Interviewer: The target is a DUF4352 domain-containing protein from Actinomycetota.

Target sequence: MFTRTSHKVTAALTATLLALALSACGGGTEADTTTAAEGEALVNAVEEEAQAKGAFDTAVVTPDKNSFTVTSPAKFTPGKFAAGQLPGQINQRFNITVSNGSAADLDLATLIIKGTTTAGACVDIFDGDAKMDGAPQTPLAAGASISFAWGISCPGAPGDELTVVLTNNAVNVVEATGKLA

Starting binder: NDDFFSGYSEEERRFLRNAMRAFVRAWEYANGGPMTPEELREFRELYHAKMEAMLEELREQEAARAQ

In silico complex, binder last:
Amino acid sequence: MFTRTSHKVTAALTATLLALALSACGGGTEADTTTAAEGEALVNAVEEEAQAKGAFDTAVVTPDKNSFTVTSPAKFTPGKFAAGQLPGQINQRFNITVSNGSAADLDLATLIIKGTTTAGACVDIFDGDAKMDGAPQTPLAAGASISFAWGISCPGAPGDELTVVLTNNAVNVVEATGKLA
Amino acid sequence: NDDFFSGYSEEERRFLRNAMRAFVRAWEYANGGPMTPEELREFRELYHAKMEAMLEELREQEAARAQ
């Protein structure tokens, strides 16, 4: 009964150990891009929420008066203790700024960036020394703002097209296209 | 949790913490969502048992980067 769960956890640890033996990163797998297809269907139903699309370095304001900004891709050299980056891939850094203009706490715990290039899906980099710790786990108080870093390792070459989708609570709030730096 | 990584240097803890997050993220992508509390508990036990092997892998990766 628990075979599926135990095998998946064991498989994940095994796969990452193999990745570490082959690369300078702590593992990772190709990201699932299913959310992007779902986002397209939701965007058609959410034409009145056109603010879900956007551009790098530009705040996207949602109907709840929350604001999300993702900076343009920047080249990133992972620190000695970073994990997740893959050998031969292009590492990118973003800063994310979120402002809560609503009257309630904003839950950011499920916030994620998914990157995709013409060569495939990117994977997350974790580097605590660069404050790349994933999504904030404490709700953002009404009226408050927070900024944090996000790193990804992407297949391809500098100059290739990169599409980044920022999702919070299963909703695409930013979709931006630029170039791998 | 500092207790989970007790007995390791600050540098070792930095790597082990980052690597654990990378494993969890890889699992989430493969399984379409977050671990349940029970799945996380089982993962932490497996990860704890593998920490020395993970550090040996880090040393090998650092040697490759120095090339």
């Amino acid at each position: 009964m628990f075979t599926r769960t135990s095998h998946k956890v064991t498989a994940a640890l095994t796969a990452t150990l193999l990745a570490l033996a082959l690369s300078a990163c702590g593992g990772g797998t190709e990201a699932d891009t299913t959310t992007a297809a779902e986002g397209e269907a939701l965007v058609n139903a959410v034409e009145e929420e056109a603010q879900a699309k956007g551009a790098f370095d530009t705040a996207v304001v949602t109907p709840d008066k929350n604001s999300f900004t993702v900076t343009s891709p920047a080249k990133f050299t992972p620190g000695k203790f970073a994990a997740g980056q893959l050998p031969g891939q292009i590492n990118q850094r973003f800063n994310i700024t979120v402002s809560n203009g609503s009257a309630a706490d904003l839950d950011l715990a499920t916030l994620i960036i998914k990157g995709t290039t013409t060569a495939g899906a990117c994977v997350d980099i974790f580097d605590g020394d660069a404050k790349m710790d994933g999504a904030p786990q404490t709700p953002l108080a009404a009226g408050a703002s927070i900024s944090f870093a996000w790193g990804i390792s992407c297949p391809g070459a500098p100059g290739d097209e990169l599409t980044v989708v920022l999702t919070n609570n299963a909703v695409n709030v930013v979709e931006a296209t630029g170039k791998l730096a | 949790n500092d207790d989970f990584f007790s007995g390791y240097s600050e540098e070792e803890r930095r790597f082990l913490r980052n690597a654990m997050r990378a494993f969890v993220r890889a699992w989430e992508y493969a399984n379409g969502g977050p671990m349940t509390p029970e799945e996380l508990r089982e993962f932490r036990e497996l990860y704890h048992a593998k920490m020395e092997a993970m550090l040996e892998e880090l040393r090998e990766q650092e040697a490759a980067r120095a090339q």

Designer: Every structure and change in binding here is computed, not measured.

Interviewer: In the first step, should N18F with A22L bind worse than the starting design?

Designer: Yes, far worse, by prediction. In the binder's first helix, Asn18 hydrogen-bonds to the backbone of target Phe81 and Gly128, while Ala22 sits against target Ala83 and Phe126. The variant has no reliable pose. Phenylalanine cannot make those bonds and leucine may crowd its neighbours, so either could be responsible.

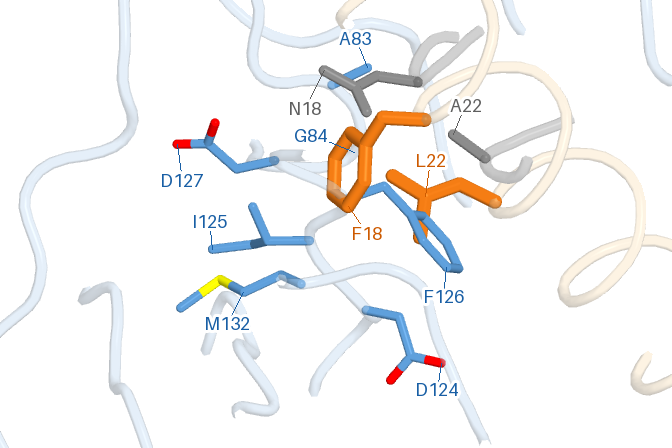
N18F and A22L are overlaid on the earlier pose, with old side chains gray, new ones orange, and target residues, including Ala83, Phe126 and Asp127, blue. Here and below, any dashes link polar atoms that lie close in one sampled model; the discussion ignores those that don't recur across predictions.

Interviewer: Would N18A with Y47V leave binding unaffected?

Designer: No, predicted binding drops, and the pose is uncertain. Alanine removes Asn18's hydrogen-bonding amide, whereas the binder's Tyr47, in the second helix, only grazes target Leu13. I suspect the lost amide, though the replacements are not separated.

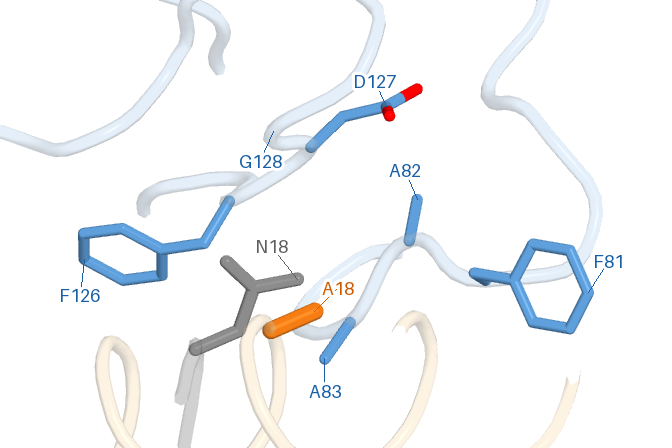
N18A is shown with target Phe81, Phe126, Asp127 and Gly128.

Interviewer: Is A19G bad news?

Designer: Yes, it is expected to weaken binding, with no dependable pose. The binder's Ala19 only brushes target Ala83, so contacts explain little. Glycine may loosen the first helix right beside Asn18.

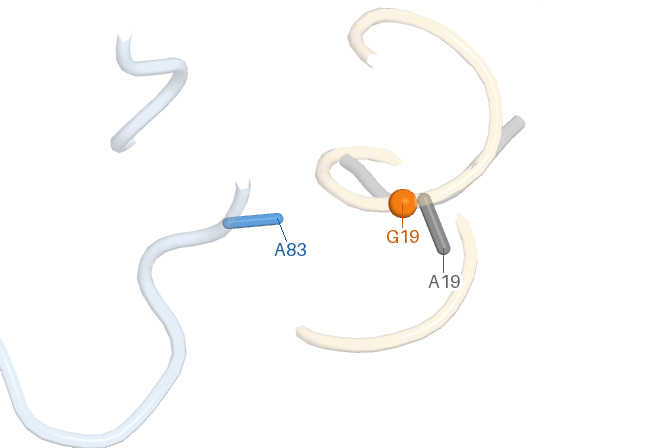
A19G is shown with target Ala83.

Interviewer: What's the verdict on E11D?

Designer: Favourable: modelled binding improves, making this the incumbent. Early in the binder's first helix, both glutamate and the shorter aspartate rest against target Phe81. The pose shifts, but the contacts do not explain the gain.

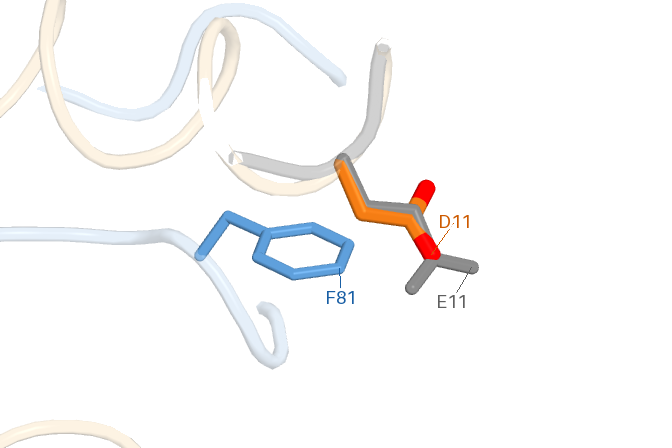
E11D is shown beside target Phe81, with the old binder overlaid on the new pose.

Interviewer: Does N18Y with T36R reduce affinity?

Designer: Yes, the prediction falls sharply, and no trustworthy pose emerges. The binder's Thr36 is a loop residue without steady target contact. Tyrosine probably cannot reproduce Asn18's close fit to the target backbone. Alanine, phenylalanine and tyrosine all accompany losses there, though each comes with another replacement.

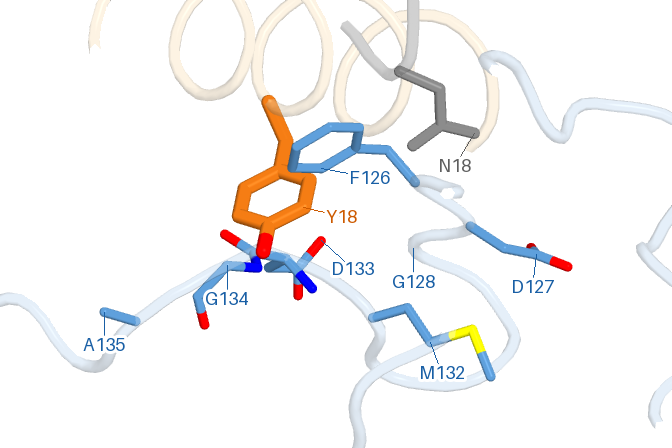
N18Y is overlaid on the earlier pose near target Phe126, Asp127 and Gly128.

Interviewer: Should A53L with Q61R bind worse than the incumbent?

Designer: No, it should bind better, and both carry forward. In the binder's second helix, neither Ala53 nor Leu53 holds a target contact. Gln61 has none either, but the longer Arg61 hydrogen-bonds to the backbone of target Ala82. That may help, although the pose also shifts and binder Leu46 gains contact with target Val9.

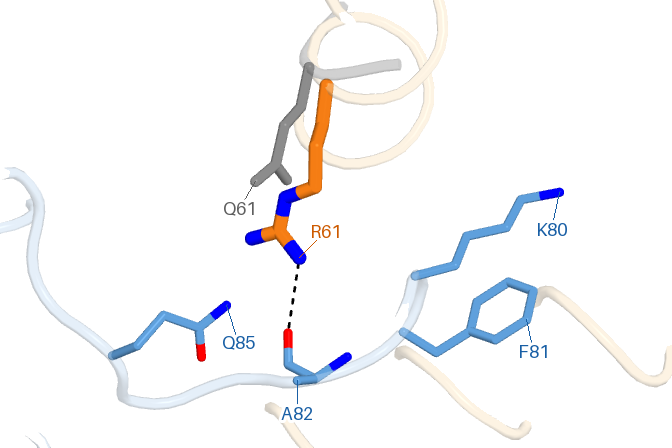
Q61R is shown near target Lys80, Phe81 and Ala82, with the old binder overlaid on the new pose.

Interviewer: Is it true that D11N with R21T leaves binding unaffected?

Designer: No, computed binding drops steeply, leaving the pose unresolved. The binder's Arg21 lies against target Phe126 and forms a salt bridge with target Asp133. Threonine is short and uncharged, which plausibly costs both interactions. Neutralising binder Asp11 beside target Phe81 may also contribute.

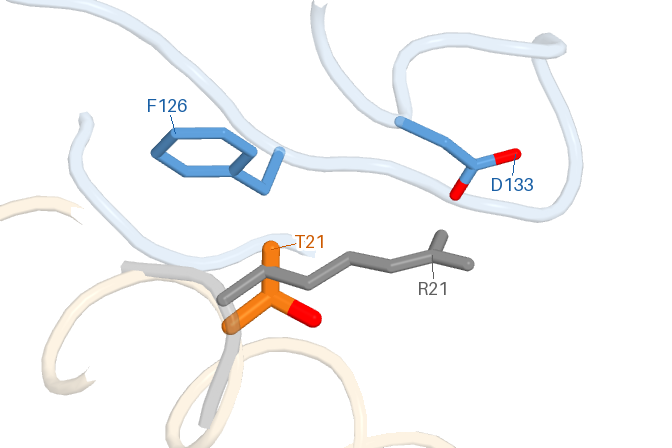
R21T is shown with target Phe126 and Asp133.

Interviewer: Is R25F with F43M bad news?

Designer: Yes, very bad news in the prediction. The binder's Arg25 forms a salt bridge with target Asp124; phenylalanine loses that contact and touches only target Phe126. In the second helix, Met43 keeps Phe43's contact with target Val9 but loses Leu13. Leaving Asp124 without its polar partner may be costly, though both replacements give something up.

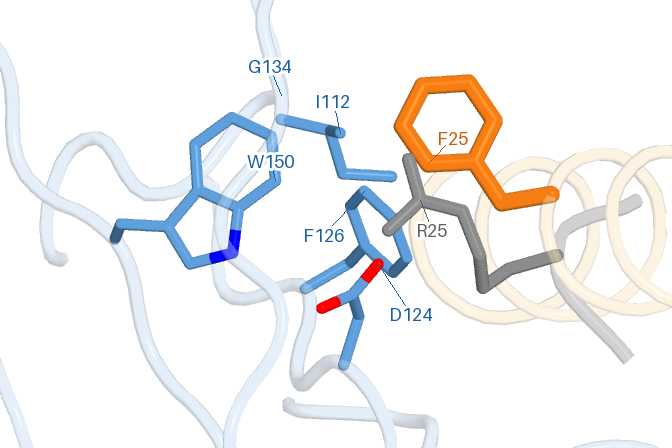
R25F is shown with target Ile112, Asp124, Phe126 and Trp150.

Interviewer: What's the verdict on R21K with E45K?

Designer: Favourable: predicted binding rises, and this becomes the incumbent. Like arginine, the binder's Lys21 contacts target Phe126 and bridges to Asp133. Position 45, in the second helix, has no steady contact before or after. The pose moves, shedding contacts with target Val9, Leu13 and Thr16. Lysine appears to suit position 21, but the source of the gain is unclear.

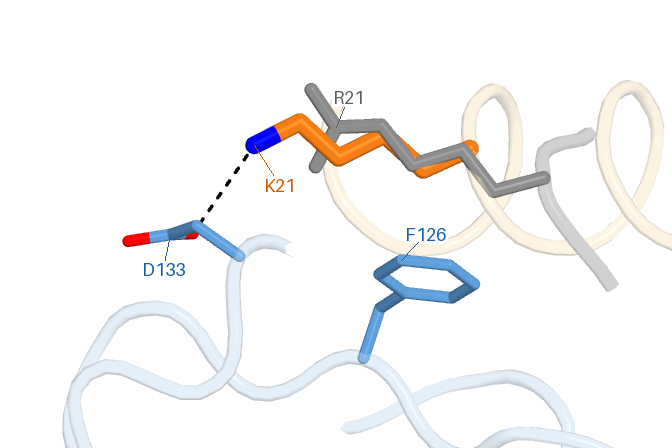
R21K is shown with target Phe126 and Asp133.

Interviewer: Do F23R, R25S and Y29H together reduce affinity?

Designer: No, they raise the computed affinity, and all three stay. Binder position 23 has no steady contact either way. Ser25 trades arginine's salt bridge for a hydrogen bond to target Asp124, keeping Phe126 but losing Ile112 and Trp150. Further along the first helix, His29 retains tyrosine's contacts with target Ile112 and Lys114 and adds a hydrogen bond to Asp124. The pose shifts, and binder Ala22 leaves target Ala83. Asp124 thus seems well served by neutral hydrogen-bond donors, though no replacement earns the credit alone.

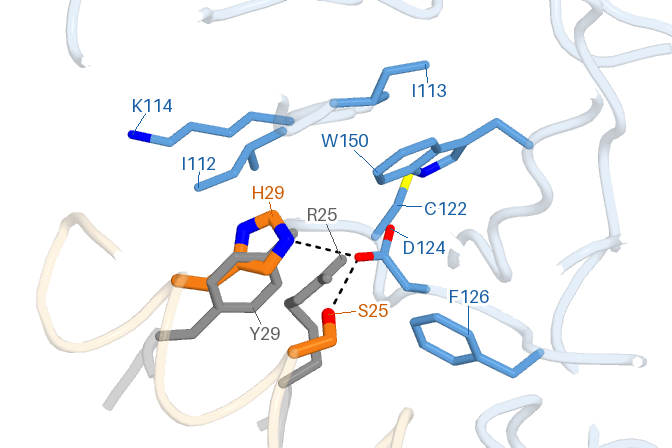
Y29H and R25S are shown with target Ile112, Lys114, Asp124 and Phe126.

Interviewer: Should F15R with K21Q bind worse than the incumbent?

Designer: Yes, it should bind much worse, and its pose is unreliable. The binder's Phe15 offers target Phe81 an aromatic partner, which arginine replaces with a charged chain. Glutamine cannot keep Lys21's salt bridge to target Asp133. Either could hurt, and the threonine result also fits a need for positive charge at 21.

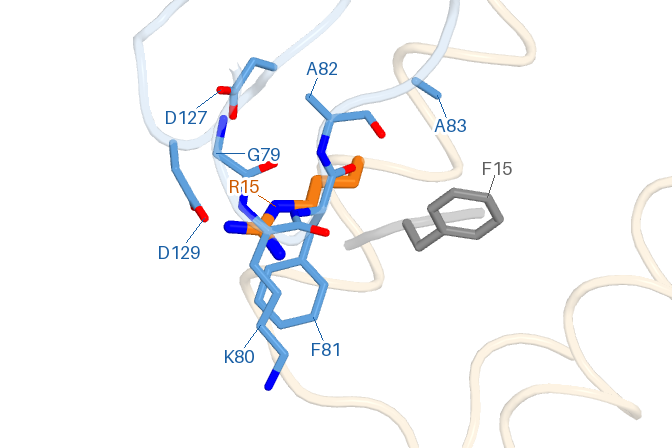
F15R is overlaid on the earlier pose near target Phe81, Ala83 and Asp129.

Interviewer: Would A30G with R65L leave binding unaffected?

Designer: Yes, essentially unaffected in the model, so the incumbent stands. Binder position 30 holds no contact with either side chain. Near the second helix's end, Arg65 sits close to the like-charged target Lys80, whereas leucine nestles against it. Binder Ala22 also regains target Ala83. Any benefit may be small, or offset by glycine's flexibility.

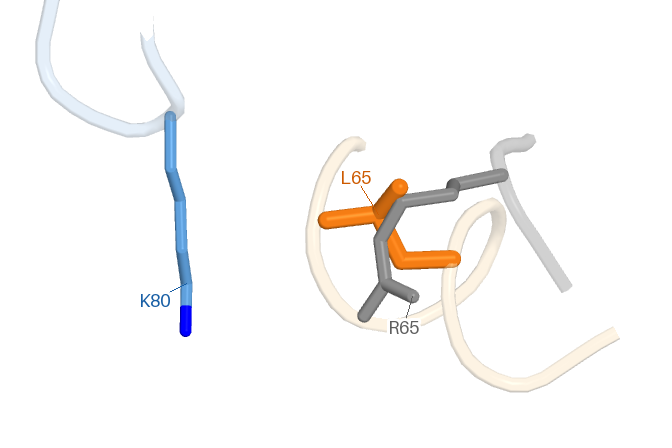
R65L is shown with target Lys80.

Interviewer: Is F15W with L58W bad news?

Designer: No, the prediction is neither good nor bad, and the pair is not kept. The binder's Trp15 adds target Ala83 to phenylalanine's contact with Phe81. In the second helix, Leu58 touches target Phe81, while Trp58 also lies against Lys80 and hydrogen-bonds to its backbone. However, the pose shifts and binder Arg61 loses its bond to target Ala82, perhaps cancelling the gains.

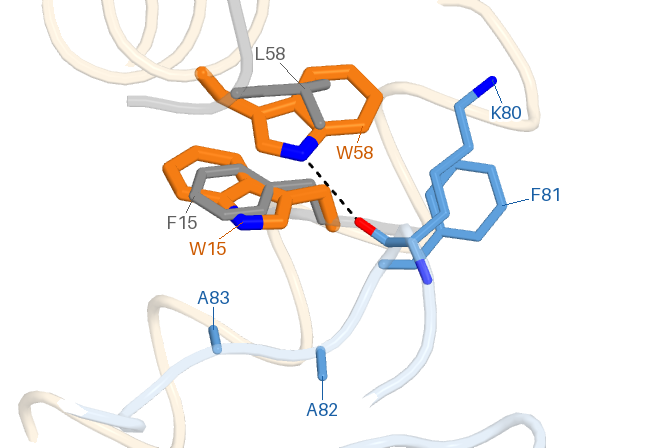
F15W and L58W are shown with target Lys80, Phe81, Ala82 and Ala83.

Interviewer: What's the verdict on L46A with L58W?

Designer: Favourable: binding is predicted to improve, and both join the incumbent. Binder position 46 has no steady contact here as leucine or alanine. Trp58 again extends leucine's contact with target Phe81 to Lys80, its ring NH being suited to the backbone hydrogen bond. Elsewhere, binder Phe15 reaches target Ala83, Lys21 bonds to the backbone of target Asp133, and His29's backbone bonds to target Lys114. Trp58 may work better alongside Phe15 than Trp15, but L46A could matter too.

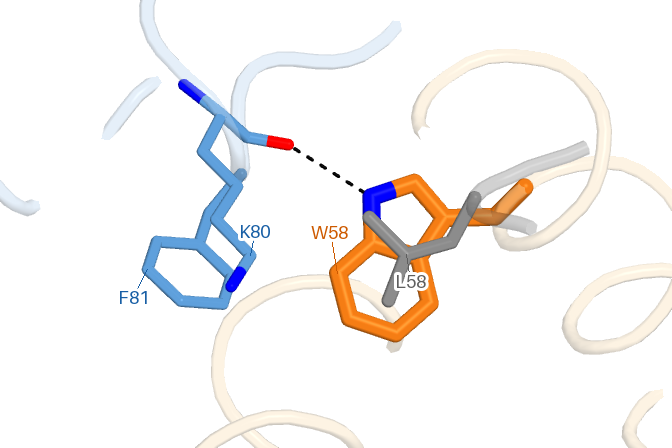
L58W is shown with target Lys80 and Phe81.

Interviewer: Does M51L reduce affinity?

Designer: Yes, it reduces predicted affinity, so Met51 stays. Neither side chain at this second-helix position steadily touches the target. Yet binder Trp58 loses its packing against target Lys80, and Arg61 and Arg65 lose bonds to the backbone of target Lys80 and Pro78, respectively. Binder Glu62 does gain a salt bridge with Lys80. Branched leucine may alter how the helix sits.

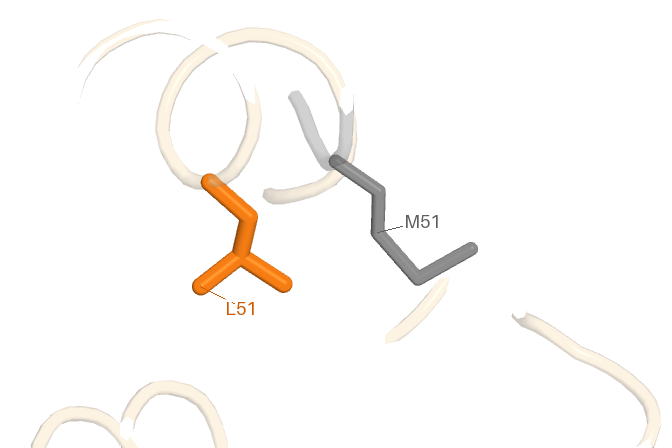
M51L is shown, with no target residue near enough to draw.

Interviewer: Which design is best overall?

Designer: The one carrying E11D, R21K, F23R, R25S, Y29H, E45K, L46A, A53L, L58W and Q61R. It is predicted to bind far better than the start, with a confidently modelled interface.

Final binder: NDDFFSGYSEDERRFLRNAMKARVSAWEHANGGPMTPEELREFRKAYHAKMELMLEEWREREAARAQ

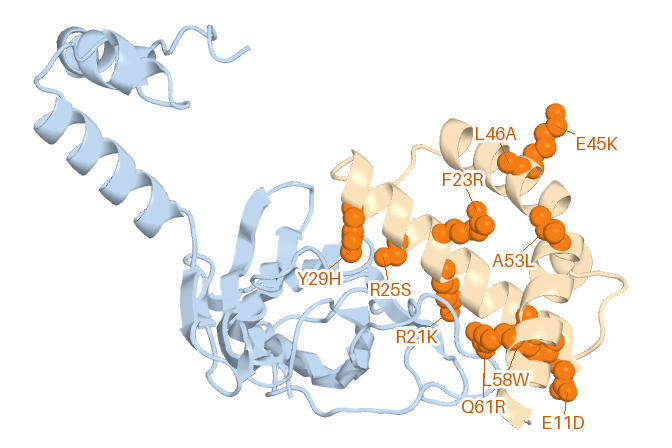
The final complex shows the target in pale blue, the binder in pale orange, and side chains differing from the start as orange spheres.

Interviewer: What does this target want from a binder?

Designer: The predictions favor surrounding target Phe81 with the binder's Asp11, Arg14 and aromatic Phe15 and Trp58, with Arg14 also bridging to target Asp129. They favor asparagine at 18 for backbone hydrogen bonds, a long positive side chain at 21 facing target Asp133, and small Ala22 against target Phe126. Polar Ser25 and His29 suit target Asp124, while binder Trp58, Arg61 and Arg65 donate hydrogen bonds to the backbone of the target loop from Pro78 to Ala82.

The clearest things to avoid are glycine at binder position 19 and leucine at 51, each unfavourable alone. Paired replacements also argue against substituting Asn18, removing the charge at 21, or placing arginine at 15 or phenylalanine at 25.